The target is a response regulatory domain-containing protein from Bacteroidales.

Target sequence: MCNKLLIVEDLPEKAEEIKKEISTHFPDLIIVERTSYHSAIEEIFRRHEDYFLILLDITMSTFDVNAEENGGVPETLAGKRILEGMYLRDIPTMVKVVTMFESFDGKSIKALDQELREDNPDSYDGFIFFSFKKSDWKKQLIEYISTLL

Starting minibinder sequence: QEEELSEEESRELLMRLFKFLEELYERAKGMNRRAREEFLDPYIEELAEQVRKLPPEYQRIFRERFKKVMAELEARSEEREEREERGGGRRGGR

Modelled complex:
């Protein structure tokens, strides 16, 4: 049905690696990218029905706090806030987190995964560890997308 | 585990959340899309946290109302933008 997926990621090198891998295996999929919190929520809240999947960087920070200095590191991850907005709006679009970190804010990724599953059961569908050095994420990502198509 | 709300506490919380949502609506109803999202942004995390304290049925009731309010705000923003682009032009008469 839908053949569009959305990548929400502010690190260009990571987004490009993800996009390249997907396009190689699924050349007919349309990949849309958003690199900021506000551009992402604009796309998601207005056009979520166009997408079968959102690949989300949970560690992306809010842009308003990062304008000049990161000394006040965002208390809420932009990716998590996106999921909260989806929850409140009853948006069931599937979300897979693609992260470079095994822990954040003193919490293991497994603990965060449990929290997200409890808080966003209709949309959140787990995480994949991304690495520039290791390729394990490629097979995981491609196999995951295959189950959705 | 967390302290579960009594039925009376749950109803009271739901009503306070509805009142808060109405206040957000009144403040946001004249805003364009970008301004509306920027206005709502600081409230999203806390609002979701409070709603999750409710029993599942009440969560569904609030989220349904929230979605309707957001749709109304979107429609108002679109109508305003169309009117502004036409310079306040007439509709179907000229």
């Amino acid at each position: 049905m839908c053949n569009k997926l959305l990548i929400v990621e502010d690190l260009p090198e990571k987004a490009e690696e993800i996009k390249k891998e997907i396009s190689t295996h699924f050349p007919d999929l349309i990949i849309v990218e958003r690199t900021s919190y506000h551009s992402a929520i604009e796309e998601i809240f207005r056009r979520h029905e166009d997408y079968f999947l959102i690949l989300l960087d949970i560690t992306m920070s809010t842009f308003d706090v990062n304008a000049e200095e990161n000394g006040g590191v965002p208390e809420t991850l932009a990716g998590k806030r996106i999921l909260e907005g989806m929850y409140l709006r009853d948006i069931p679009t599937m979300v897979k987190v693609v992260t470079m970190f095994e822990s954040f804010d003193g919490k293991s990724i497994k603990a965060l995964d449990q929290e997200l599953r409890e808080d966003n059961p209709d949309s959140y569908d787990g995480f994949i560890f991304f690495s520039f050095k290791k390729s394990d994420w490629k097979k995981q990502l491609i196999e995951y997308i295959s189950t959705l198509l | 585990q967390e302290e579960e709300l009594s039925e009376e506490e749950s109803r009271e919380l739901l009503m306070r959340l509805f009142k808060f949502l109405e206040e957000l609506y009144e403040r946001a109803k004249g805003m364009n899309r970008r301004a509306r999202e920027e206005f709502l942004d600081p409230y999203i995390e806390e609002l979701a946290e409070q709603v999750r304290k409710l029993p599942p049925e009440y969560q569904r009731i609030f989220r349904e109302r929230f979605k309707k309010v957001m749709a109304e705000l979107e429609a108002r923003s679109e109508e305003r933008e169309e009117r502004e682009e036409r310079g306040g032009g007439r509709r179907g008469g000229r």

All structures and binding effects described here are computed, not measured.

What does D41L/E45Y/Q59V/R63F do to the starting binder? In its second helix, D41 hydrogen-bonds to target Y37 and forms a salt bridge with target R81, while E45 hydrogen-bonds to target T76. In its third helix, Q59 and R63 hydrogen-bond to target Y87, and R63 pairs with target D90. The trial is predicted to impair binding greatly, and no reliable complex emerges. The largely nonpolar replacements probably cannot sustain these polar links.

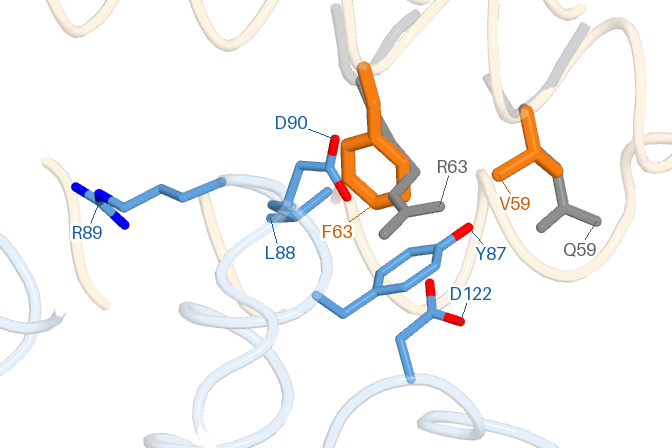
R63F and Q59V overlaid on the earlier pose near target Y87 and D90, with old side chains gray, new ones orange and target residues blue. Here and below, any dashes link polar atoms that lie close in one sampled model; the text counts only contacts that most of the models share.

How does E37Q/D41S/R63S/F66L fare? Besides binder D41 and R63, it replaces E37, which pairs with target R89, and F66, which rests against target L88 and R89. The calculation strongly disfavors it and leaves the binder's placement uncertain. Serine is polar, but likely too short, and lacking the charge, to stand in at 41 or 63.

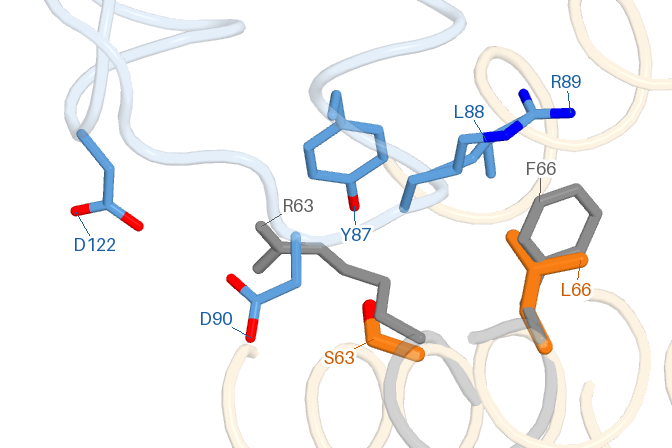
R63S and F66L overlaid on the earlier pose, with target Y87, L88, R89 and D90.

What about E37W/L40E/D41V/V51F? Binder E37 and D41 form salt bridges, L40 only grazes target R89, and V51 lies against target Y87. The set is predicted to be highly deleterious, with no dependable pose. Lost charge pairs or crowding at 51 could be responsible.

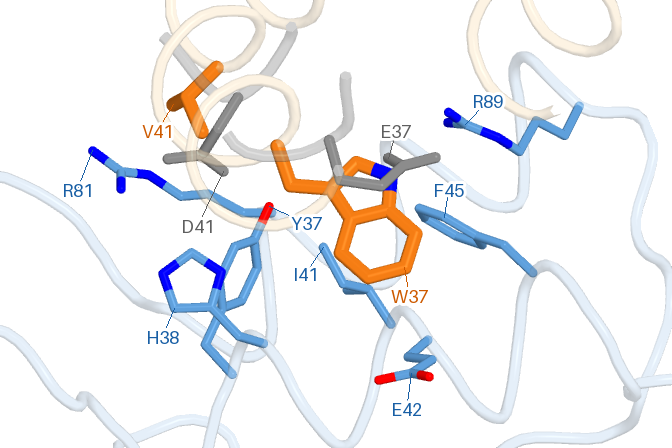
E37W and D41V with target Y37, I41, R81 and R89.

What follows from R33E/R34E/D41Y/E74Y? Binder R33 sits against the like-charged target R46, with which E74 pairs; R34 brushes target H38, and D41 holds target Y37 and R81. Binding is predicted to suffer greatly, and the binder finds no clear position. Any relief of repulsion at 33 may be outweighed by losing the acids at 41 and 74.

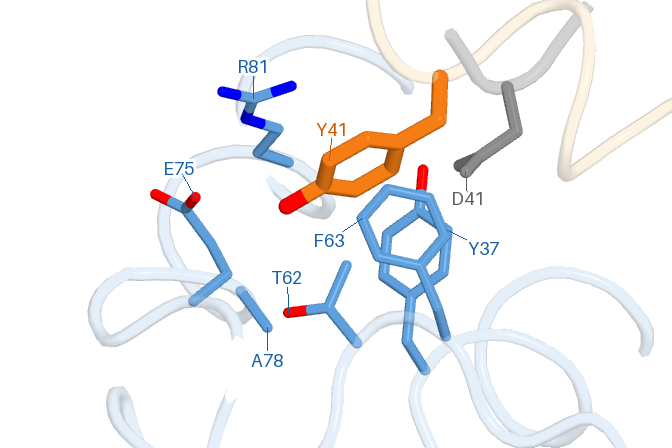
D41Y with target Y37, F63 and R81.

How does the model respond to E37Y/L47I/R52Y/R63V? Binder E37 pairs with target R89, and L47 contacts target L88. R52 and R63 both lie against target Y87, the former pairing with target E84 and D119, the latter with D90. The variant is heavily disfavored and has no trustworthy pose. D41 is intact here, so the missing arginines are plausible causes.

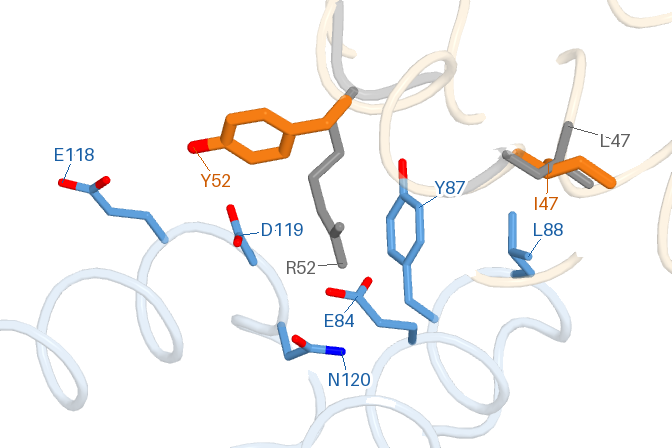
R52Y and L47I overlaid on the earlier pose, with target E84, Y87, L88 and D119.

What happens with E37L/R52K/R63K/F66Y? It replaces the binder's acid facing target R89, both arginines beside target Y87, and the ring against target L88. The trial is predicted to impair binding, though the complex still forms in the model. Binder L37 touches target I41, and Y66 keeps the old ring's contacts. The lysines still pair with target D119 and D90, but K52 loses target E84 and K63 lacks the hydrogen bond to the target's Y87 backbone. Lysine seems only a partial substitute for arginine, whose flat tip offers more hydrogen-bond donors.

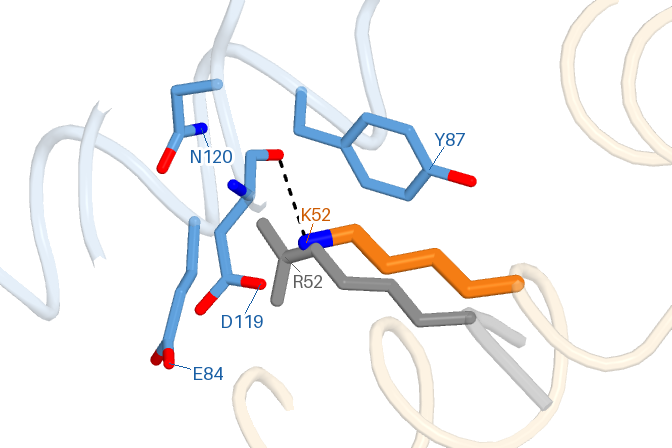
R52K with target E84, Y87, D119 and N120.

What is the effect of D41K/E74K? These binder acids pair with target R81 and R46, respectively. The double reversal is predicted to be very deleterious, and no reliable pose remains. Each lysine would face an arginine, presumably turning attraction into repulsion.

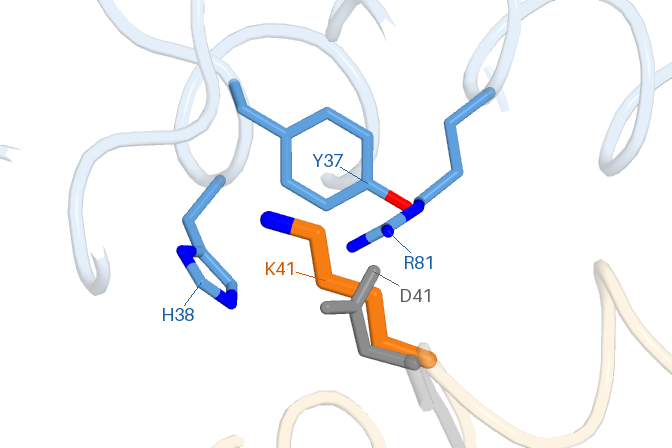
D41K overlaid on the earlier pose, with target Y37, H38 and R81.

And R63Q/K67Q? Both binder residues form salt bridges with D90 in a target loop, and R63 also bonds to the target's Y87 backbone. The calculation strongly disfavors the pair and cannot place the binder with confidence. Glutamine can hydrogen-bond but is neutral, suggesting that target D90 needs a positive partner.

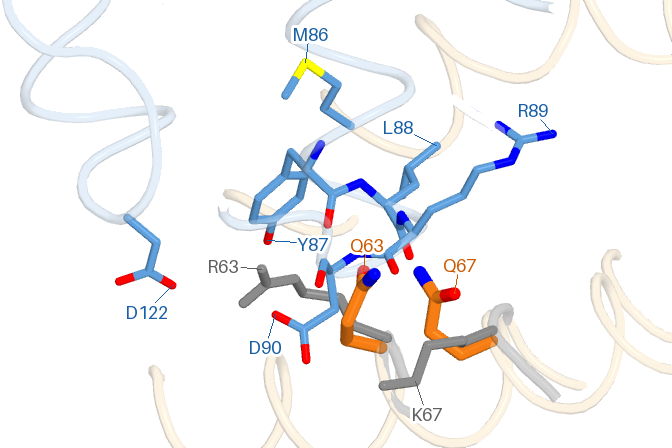
R63Q and K67Q overlaid on the earlier pose, with target Y87, R89 and D90.

What comes of L14I/E38R? L14, in the binder's first helix, has no steady contact with the target, and E38 only skims target H38. This trial is predicted to improve binding greatly, and it replaces the starting sequence as the working design. Binder R38 now rests against target H38, while I14 still makes no steady contact. That small difference does not readily explain the gain, and an effect on the binder's own packing is possible. Neither substitution is tested alone.

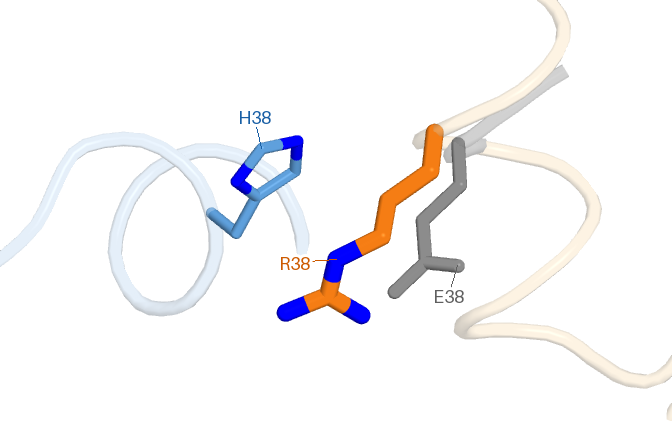
E38R with target H38.

How does R33L/L47F/R52L/R63Q compare with this working design? Binder R33 lies against target R46 and L47 against target L88, while R52 and R63 flank target Y87 and pair with D119 and D90. The set is predicted to be strongly deleterious, leaving the pose unresolved. Removing both arginine salt bridges is a likely reason, though the ring at 47 may also fit poorly.

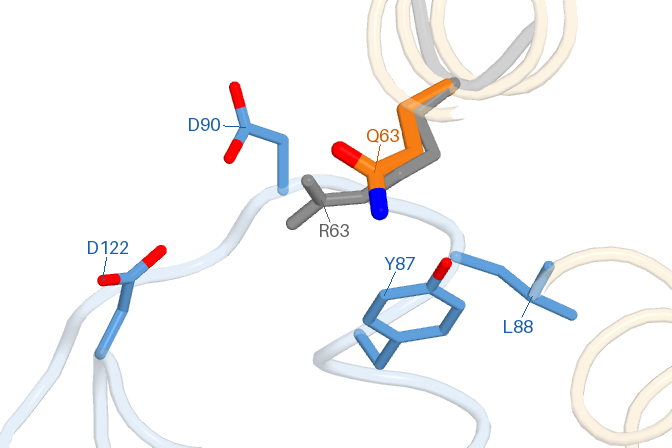
R63Q overlaid on the earlier pose, with target Y87, L88 and D90.

Where does R34Q/E37Q/R38H/I44A lead? Binder R34 has no steady partner, E37 touches target I41 and pairs with R89, and R38 meets target H38. I44 covers target R81, E84 and L88. The variant is strongly disfavored by the calculation. Binder Q37 contacts target I41 and E42 without a salt bridge, the new histidine hardly reaches target H38, and A44 only grazes target E84 and L88. Alanine probably leaves a gap in the middle of the interface, though its share of the loss is not isolated.

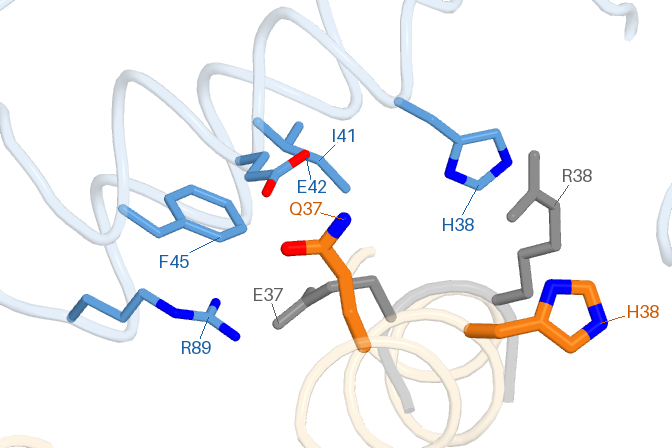
E37Q and R38H with target H38, I41, E42 and R89.

What does E37W/L47F/R52F/K67I bring? Binder E37 and R52 pair with target R89 and D119, L47 touches target L88, and K67 now only brushes target R89 and D90. The trial is predicted to impair binding severely, with no credible pose. Phenylalanine cannot replace the polar bonds at 52, and the added rings may crowd the interface.

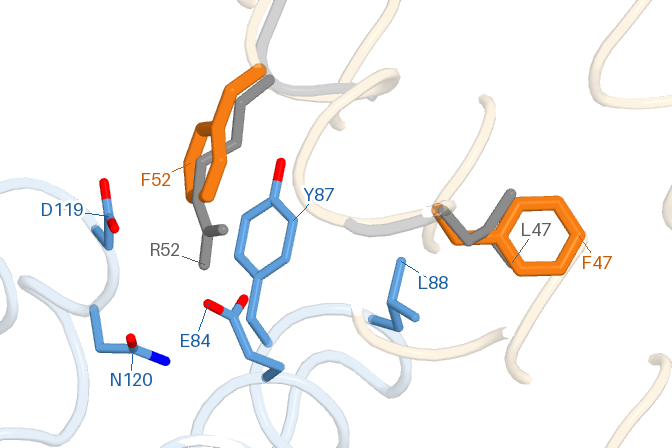
R52F and L47F overlaid on the earlier pose, with target Y87, L88 and D119.

What about L24I/V51I/R52K/F66Y? Binder L24 makes no steady target contact, V51 and R52 lie against target Y87, with R52 also bonding to D119, and F66 meets target L88 and R89. Although chemically conservative, the set is predicted to be highly deleterious, and its placement is uncertain. No contacts are available to explain this, but the shapes needed beside target Y87 may be quite specific.

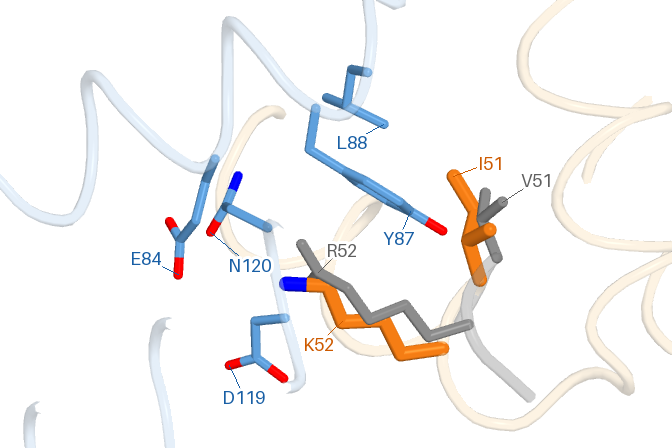
R52K and V51I with target E84, Y87, L88 and D119.

How does E37F/V51D/R52T/R63V perform? Binder E37 pairs with target R89, while V51, R52 and R63 surround target Y87. The calculation strongly disfavors the change and yields no firm pose. An acid against the tyrosine ring, together with the loss of both arginines, probably ill suits this aromatic and acidic patch.

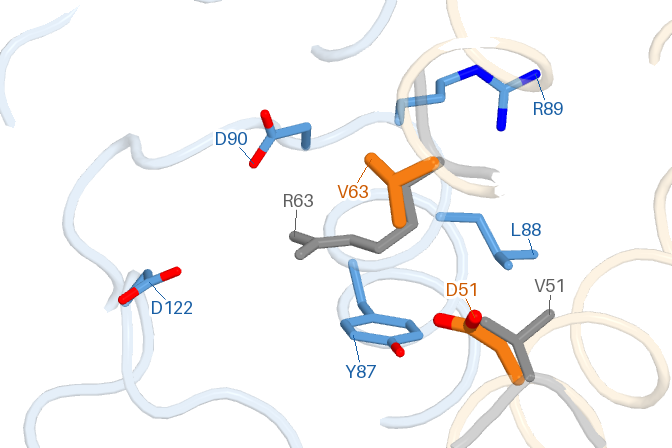
R63V and V51D overlaid on the earlier pose, with target Y87, L88 and D90.

What results from E37I/R38E/E45S/F66Y? Binder E37 touches target I41 and pairs with R89, R38 meets target H38, E45 bonds to target T76 and touches E84, and F66 lies on target L88 and R89. The trial is predicted to be beneficial and becomes the working design. Binder I37 contacts target I41 and E42, S45 hydrogen-bonds to target E84, and Y66 keeps the ring's contacts. The restored E38 only skims target H38, so arginine there is not essential. Nonpolar contact at 37 and removal of an acid beside target E84 may both help, but no substitution can be credited alone.

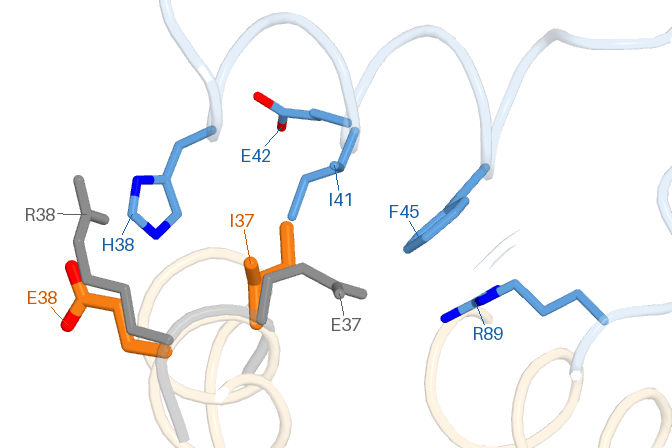
E37I and R38E with target H38, I41, E42 and R89.

This last working design is the best overall. It carries L14I/E37I/E45S/F66Y, has a confidently modelled interface, and is predicted to bind far better than the start.

Final sequence: QEEELSEEESRELIMRLFKFLEELYERAKGMNRRARIEFLDPYISELAEQVRKLPPEYQRIFRERYKKVMAELEARSEEREEREERGGGRRGGR

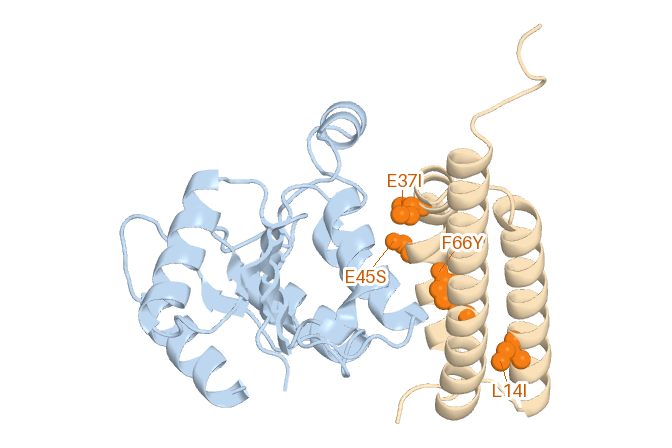
The final complex, with the target pale blue, the binder pale orange and side chains that differ from the start as orange spheres.

The predictions favor a binder with a nonpolar center ringed by matched charges. Binder I44, L47, A48, V51 and an aromatic residue at 66 cover the target helix bearing E84, Y87, L88 and R89, helped by M70 against target R89 and by Q59 bonding to target Y87. Around them, the calculations favor aspartate at binder 41 for target Y37 and R81, arginine at 52 for target Y87 and D119, arginine at 63 for target Y87 and D90, and glutamate at 74 for target R46. Every trial altering one of these charged residues is disfavored, although always with other substitutions present.

Binder positions 37, 38 and 45 appear more flexible: the best design has isoleucine at 37 against target I41 and serine at 45 bonding to target E84, and gives up the salt bridge to target R89. The predictions argue against neutralizing or reversing the key charges, trading their arginines for lysines, shrinking binder I44, or altering the close fit of binder L47 and V51.